The target is a DNA 3'-5' helicase from Protostomia, possibly a single domain of it: MNKFIQSFNRANLKFEVRQKRLKNCTKEIIDLIKSQFRNLSGIVYCLSRNECDTLADELTAAGLPARAYHAGMTDVTRKKVQESWIQEDNFKIVCATIAFGMGIDKPDVRYVIHYSIPKSIEGYYQEAGRAGRDGLPATCILYYNWRDVIRLRKLIQCKF

The starting design is a 64-residue minibinder: MTEEEELELEELELMLDFIDEIDKYLRELEEDPENPEKIAERFQKAMERIMERFEELMERRRRQ

Backbone model:
């Protein structure tokens, strides 16, 4: 197999950043999905299991059926959520920790939302890169909070 | 420093650049709110370059 070096070949991905408000960020995500991504498949990455559970419940209550996916669930439940999401069986949104996405083959993910800045560029690359594998337009949105950034810069600088 | 340690540091530097681009984008929107499309286009290209740099880093890691 011939290998060659190319520029980043995900021209179908649109990268956006939004400021994360300490209050009402969930409402902003609900409004965003309703206005731009209604009835489309997507992933919302969270930092904690509680965030996943809470956000999935709030999206569902707002008329956007969603399910949580994280390590606190049984293997059977996680597999069922993954399979149902791929098949779009009663929901199209997964709220997940960084554990979601390994080995998933779903080409038509239209958006990936990061509820918090990821801990590493590798994590972001893998997670955002799950969007639009079919080559059609897809959007990667990151919610930014200055407090998270200060904490992350501090952690990184301690490793130097 | 080993090559593995060098690659890890390069990944951390790339993460700092990613954070810096996010800060820059949001600051540009505050300072020049009349040109959001131009600022968004600049950010898009910066993000594509960051992802490209990460791919180059992964390729070097694979060759080890």
């Amino acid at each position: 197999m011939n290998k060659f070096i190319q520029s980043f070949n995900r021209a179908n991905l649109k990268f956006e950043v939004r400021q994360k408000r300490l209050k009402n960020c969930t409402k902003e995500i609900i409004d965003l999905i309703k206005s731009q991504f209604r009835n489309l498949s997507g992933i919302v990455y969270c930092l904690s299991r509680n965030e996943c559970d809470t956000l999935a419940d709030e999206l569902t209550a707002a008329g956007l059926p969603a399910r949580a996916y994280h390590a606190g669930m049984t293997d059977v439940t996680r597999k069922k959520v993954q399979e149902s999401w791929i098949q779009e069986d009663n929901f199209k949104i997964v709220c997940a920790t960084i554990a979601f996405g390994m080995g998933i083959d779903k080409p038509d993910v239209r958006y990936v939302i990061h509820y918090s800045i990821p801990k590493s560029i590798e994590g972001y690359y893998q997670e955002a890169g799950r969007a639009g594998r079919d080559g059609l337009p897809a959007t990667c949105i990151l919610y930014y909070n200055w407090r998270d950034v200060i904490r992350l810069r501090k952690l990184i600088q301690c490793k130097f | 420093m080993t090559e593995e340690e060098e690659l890890e540091l390069e990944e951390l530097e790339l993460m700092l650049d990613f954070i810096d681009e996010i800060d820059k984008y949001l600051r540009e929107l505050e300072e020049d709110p009349e040109n959001p499309e131009k600022i968004a286009e600049r950010f898009q290209k910066a993000m594509e370059r960051i992802m490209e740099r990460f791919e180059e880093l992964m390729e070097r890691r694979r060759r080890q």

The site is a largely hydrophobic surface that includes target Phe8, Phe15, Val17, Ile121, Tyr124, Tyr125, Leu142, Tyr144 and Ile156, with charges at Glu122 and Arg153. Binder helix 1 runs from target Phe160 toward Val17, and helix 2 returns across target Phe15, Phe8 and Tyr125. Both helices touch target Ile121. All complexes here are modeled, and all binding outcomes are predictions drawn from them rather than measurements.

Trial 1 makes the change I19W in helix 1, and computed binding goes down sharply. Binder Ile19 rests against target Val149 and Leu152. Tryptophan keeps both and adds target Ile117, but binder Met15 loses target Ile156, and helix 2 loses some of its contact with target Ile121. The ring may be too bulky to let its neighbors settle.

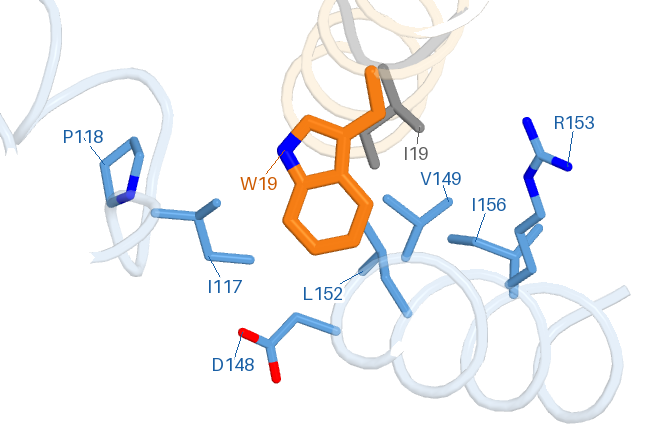
I19W near target Ile117, Val149 and Leu152, with the old side chain in gray, the new one in orange and target residues in blue. The close-ups each come from a single predicted structure, whose polar contacts are dashed; a bond that most other predictions lack is treated as absent in the text.

Trial 2, M58R in helix 2, is expected to hurt. Binder Met58 has no steady partner on the target. Arginine reaches target Tyr125, while binder Ile50 loses target Ile121. The new contact at the edge apparently does not repay the loss nearer the center.

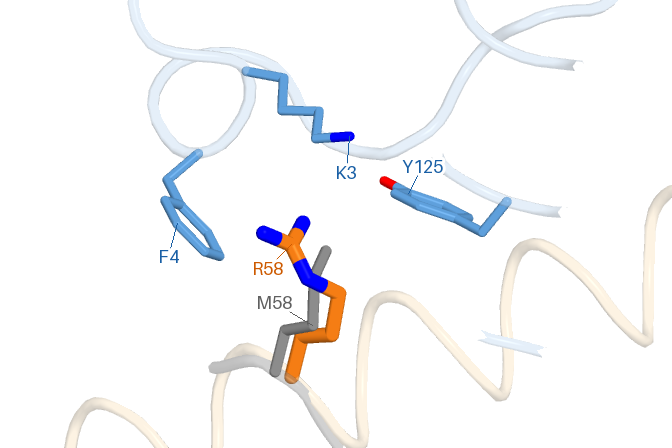
M58R with target Lys3, Phe4 and Tyr125.

In trial 3, F18I in helix 1 is predicted to be very damaging. The ring of binder Phe18 sits among target Pro118, Ile121, Tyr124 and Leu142, of which isoleucine retains only Ile121. A shorter, branched side chain probably leaves this hydrophobic hollow underfilled.

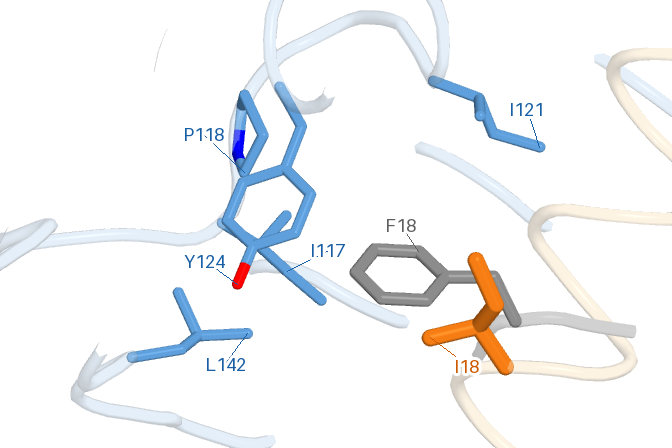
F18I among target Pro118, Ile121, Tyr124 and Leu142.

Trial 4 tests I22L in helix 1, which is computed to be unfavorable. Leucine keeps the contacts of binder Ile22 with target Val17, Leu142 and Tyr144 and adds Ile117. However, the binder moves, and its Glu11 and Leu14 come away from target Ile121. The two side chains are the same size, so the position of the branch seems to matter.

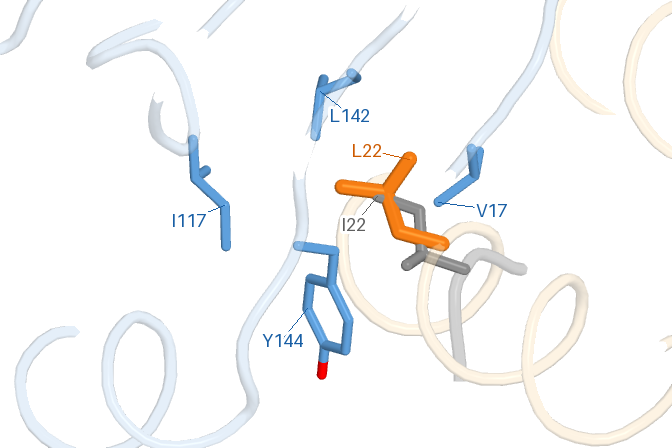
I22L beside target Val17, Ile117, Leu142 and Tyr144.

Trial 5, M51H in helix 2, is predicted to destabilize the complex greatly. Binder Met51 lies against target Phe8, Ile121, Tyr124 and Tyr125. Histidine gains target Ile5 and a backbone hydrogen bond to Tyr125, but gives up Ile121 and Tyr124 as the binder repositions. A polar ring is likely a poor match for this hydrophobic cluster.

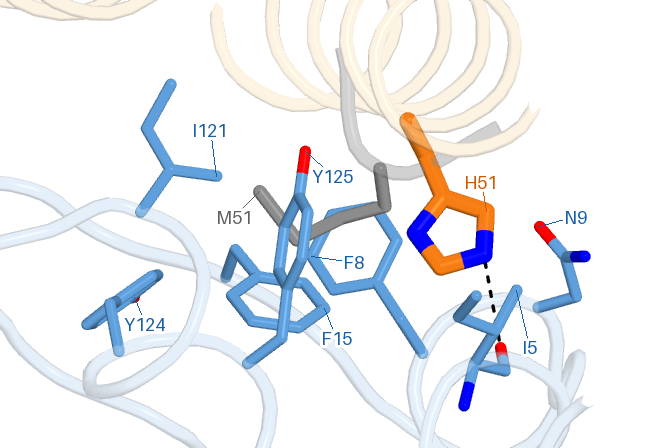
M51H with target Ile5, Phe8, Ile121, Tyr124 and Tyr125.

Trial 6 makes the change M15F in helix 1, and computed binding goes up. Phenylalanine keeps the methionine's contacts with target Ser120, Ile121 and Ile156 and extends to Lys119 and Leu152. Binder Ile19 also gains target Ile117. The broad ring appears to fill spare room without displacing its neighbors, and this design replaces the starting one as the incumbent.

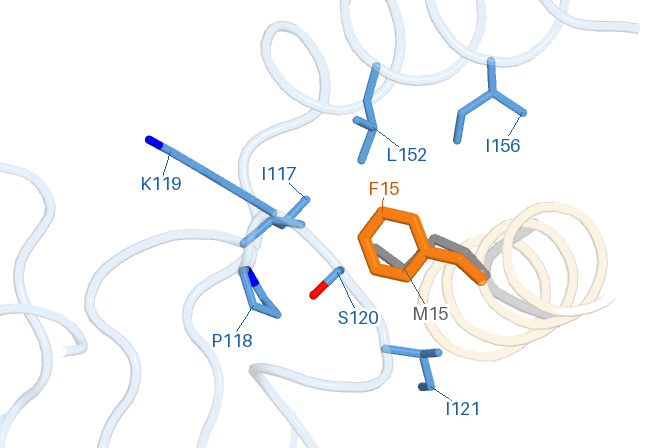
M15F among target Lys119, Ser120, Ile121, Leu152 and Ile156.

In trial 7, E55L in helix 2 is expected to hurt badly. Binder Glu55 touches target Phe8 and Tyr125 and hydrogen-bonds to the tyrosine. Leucine's side chain cannot make that bond and meets target Asn2 and Ile5 instead. The binder shifts, and its Asp20 loses a salt bridge with target Arg153. The glutamate may help hold the binder in register.

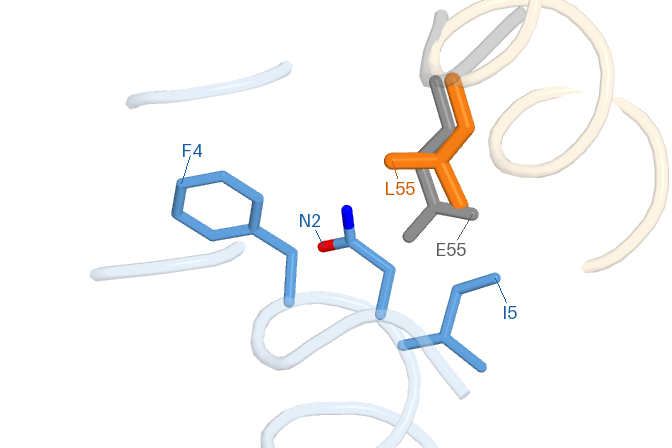
E55L near target Asn2, Phe4 and Ile5, with the old binder laid onto the new pose.

Trial 8 tests E48Y in helix 2, and computed binding is essentially unchanged. Binder Glu48 only grazes target Leu13 and Phe15. Tyrosine lies against target Phe8, Ala11 and Phe15 and hydrogen-bonds to the backbone of Arg10, Ala11 and Leu13. Binder Met47 loses target Tyr124, which may offset these gains. The change is not kept.

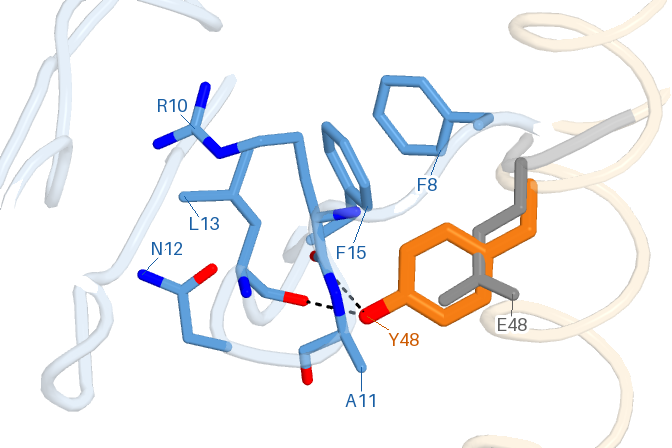
E48Y with target Phe8, Arg10, Ala11, Leu13 and Phe15.

Trial 9, F54Y in helix 2, is computed to be strongly unfavorable. Binder Phe54 contacts target Ile121, Glu122 and Tyr125. Tyrosine forms a hydrogen bond to Glu122 but leaves Tyr125, and the binder sits differently, with its Gln44 no longer bonded to the backbone of target Leu13. Accommodating the hydroxyl seems to cost more than its bond returns.

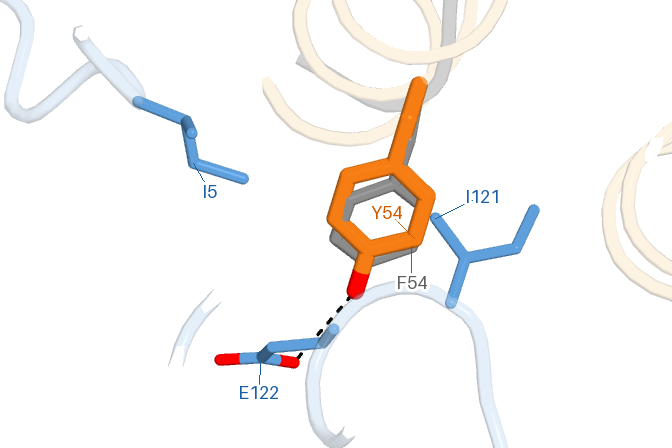
F54Y near target Ile5, Ile121 and Glu122, with the old binder laid onto the new pose.

In trial 10, D23E in helix 1 is predicted to be advantageous. In the incumbent, binder Asp23 only hydrogen-bonds to target Tyr144. Glutamate keeps that bond, rests against the tyrosine and forms a salt bridge with target Arg153. Aspartate makes these contacts too in the starting model, so the extra methylene may simply bring them within easier reach. The incumbent now carries M15F and D23E.

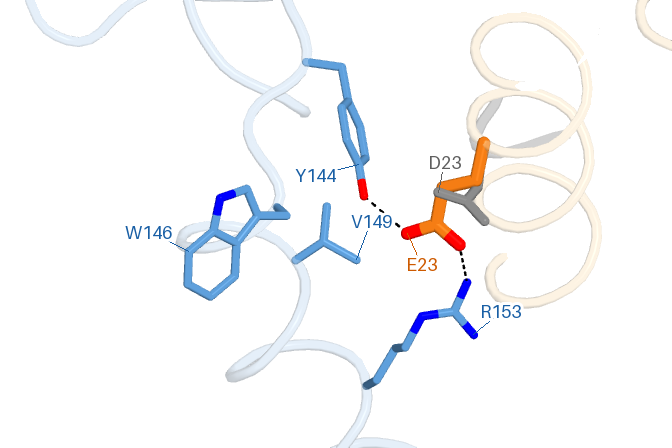
D23E with target Tyr144, Trp146, Val149 and Arg153.

Trial 11 introduces Y25W in helix 1, and computed binding drops steeply. Binder Tyr25 touches target Val17. Tryptophan adds target Phe15 and Glu16 and a hydrogen bond to the Val17 backbone, while binder Phe43 loses target Glu16 and binder Glu13 loses target Phe160. The larger ring may compete with Phe43, but the contacts do not explain so large a drop.

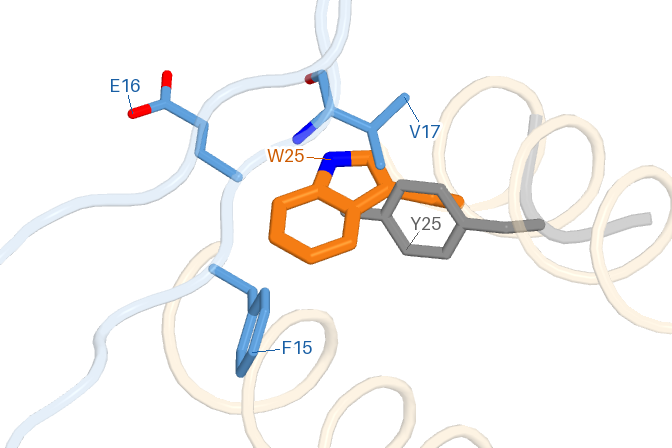
Y25W beside target Phe15, Glu16 and Val17.

Trial 12 repeats F54Y on the current incumbent, where it is predicted to be very damaging. Tyrosine again trades target Tyr125 for a hydrogen bond to Glu122, and the binder moves, separating its Glu11 from target Ile121 and its Leu12 from target Lys159. The same result in both backgrounds suggests that the hydroxyl is the problem.

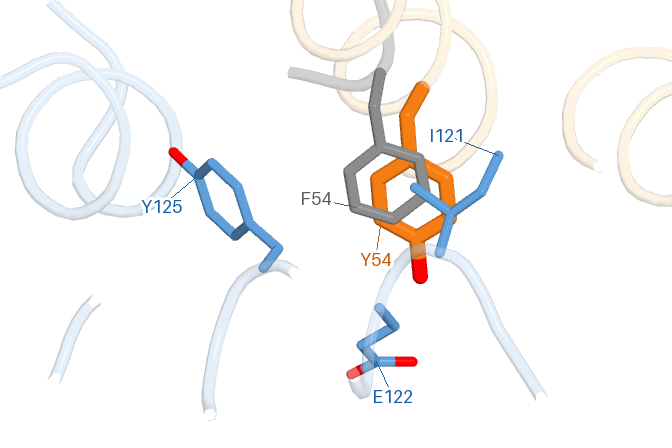
F54Y with target Ile121, Glu122 and Tyr125.

Trial 13, E52I in helix 2, is predicted to be tolerated, with no clear gain. Binder Glu52 touches target Ser7, whereas isoleucine finds no lasting partner, and binder Met51 loses target Ile121. The Ser7 contact appears to contribute little, and the incumbent stays.

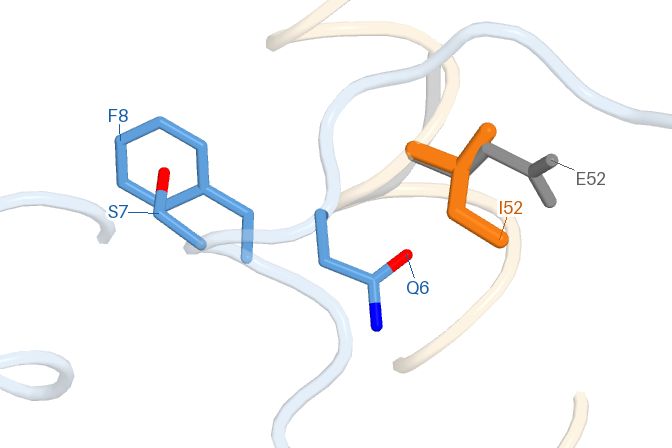
E52I near target Gln6, Ser7 and Phe8.

In trial 14, F43K in helix 2 is predicted to destabilize the complex severely. Binder Phe43 covers the target strand at Phe15, Glu16 and Val17. Lysine replaces that coverage with a hydrogen bond to the backbone of target Phe15. A flexible, charged chain is probably no substitute for a flat hydrophobic face here.

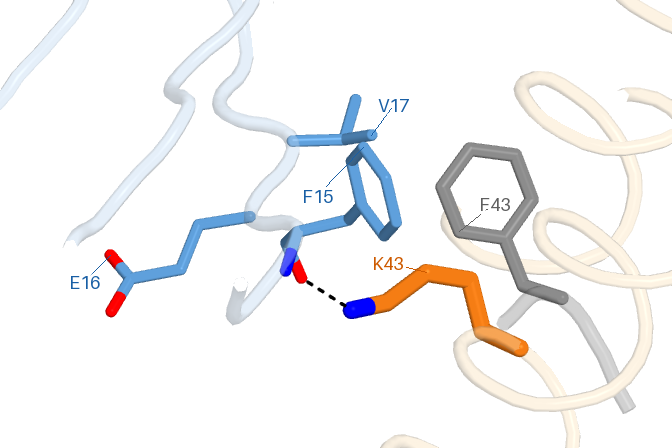
F43K beside target Phe15, Glu16 and Val17.

Trial 15 tests Q44N in helix 2, which is expected to hurt. Binder Gln44 hydrogen-bonds to the target backbone at Leu13 and Phe15. Asparagine touches target Lys14 and Phe15 but keeps only the bond to Phe15, and binder Met51 loses target Ile121. The shorter amide seems unable to bridge both backbone sites.

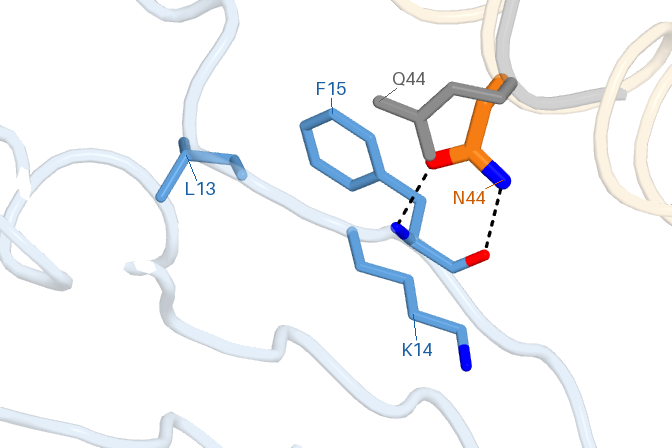
Q44N with target Leu13, Lys14 and Phe15.

Trial 16, E13D in helix 1, leaves computed binding about level. Either acid touches target Phe160, and no other contacts change. Side-chain length appears to matter little at this edge of the site, and the incumbent keeps its Glu13.

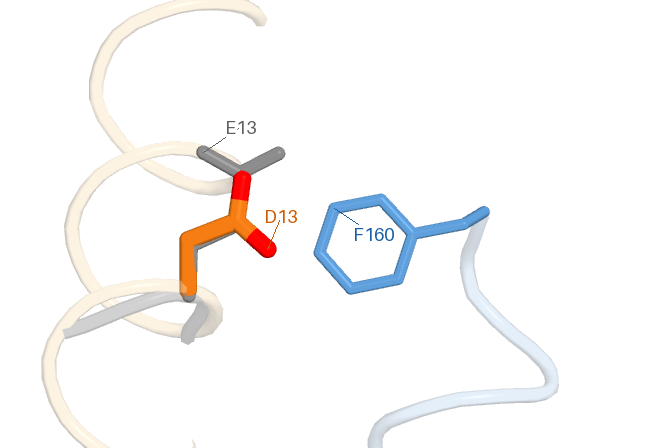
E13D next to target Phe160.

In trial 17, M47I in helix 2 is computed to be unfavorable. Binder Met47 spans target Phe15 and Tyr124, but isoleucine reaches only the former. Binder Leu14 also loses target Ile121, and binder Phe43 loses target Glu16. The position likely needs length as well as hydrophobicity.

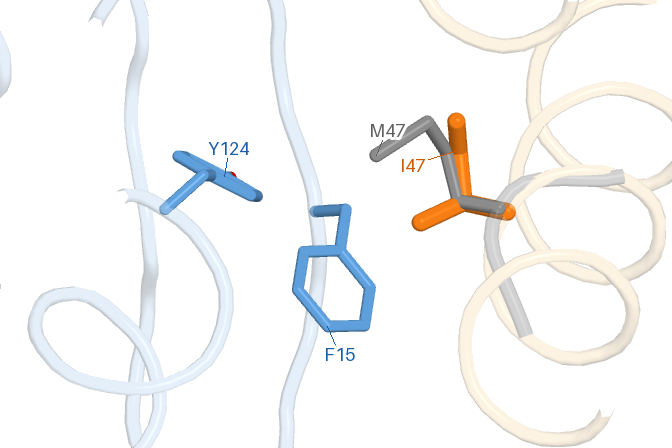
M47I with target Phe15 and Tyr124.

Trial 18 introduces F54R in helix 2, and computed binding goes far down. Arginine forms a salt bridge with target Glu122 but abandons the phenylalanine's contacts with target Ile121 and Tyr125, and the binder is displaced. As with tyrosine, a polar bond to Glu122 seems a poor exchange for nonpolar packing.

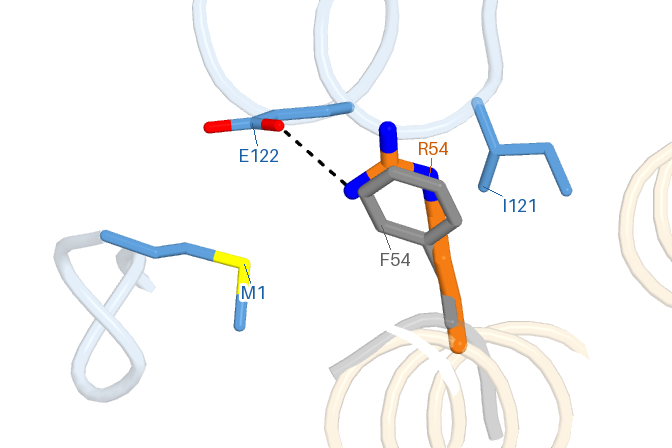
F54R near target Met1, Ile121 and Glu122, with the old binder laid onto the new pose.

Trial 19, M51F in helix 2, is predicted to be roughly neutral. Phenylalanine preserves the methionine's contacts with target Phe8, Ile121, Tyr124 and Tyr125 and adds target Phe15. Set beside M51H, this suggests that a ring fits here provided it is nonpolar. The change is not carried forward.

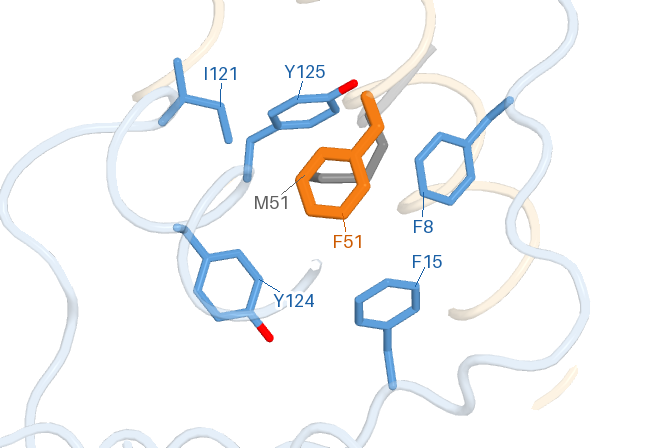
M51F among target Phe8, Phe15, Ile121, Tyr124 and Tyr125.

The best design overall carries M15F and D23E, has a confidently modeled interface and is predicted to bind better than the start: MTEEEELELEELELFLDFIDEIEKYLRELEEDPENPEKIAERFQKAMERIMERFEELMERRRRQ

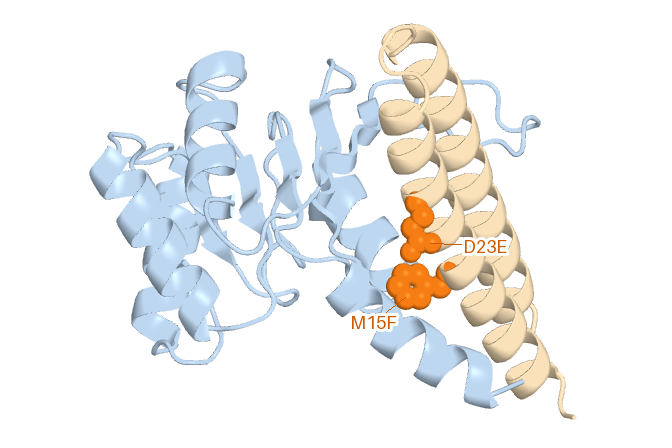
The whole final complex, with the target in pale blue, the binder in pale orange and the side chains changed by M15F and D23E as orange spheres.

The predictions favor a binder that surrounds target Ile121 and its neighboring tyrosines with well-fitted nonpolar side chains. On the binder, that means phenylalanine at 15, 18 and 54, methionine at 47, and methionine or phenylalanine at 51. They also favor isoleucine at 19 and 22, and phenylalanine at 43 to cover the target strand. Around this core, the preferred polar residues have the reach to meet specific partners: binder Glu23 with target Tyr144 and Arg153, binder Gln44 with the strand backbone, and binder Glu55 with target Tyr125. Binder positions 13, 48 and 52 tolerate the changes tried.

The predictions argue against tryptophan at binder positions 19 and 25, leucine at 22 and 55, shorter side chains at 18, 44 and 47, arginine at 58, and polar or charged groups at 43, 51 and 54. Every change that shifts the binder on the target lowers computed binding, even when it adds a hydrogen bond or salt bridge. The favored changes keep a residue's existing contacts and extend them.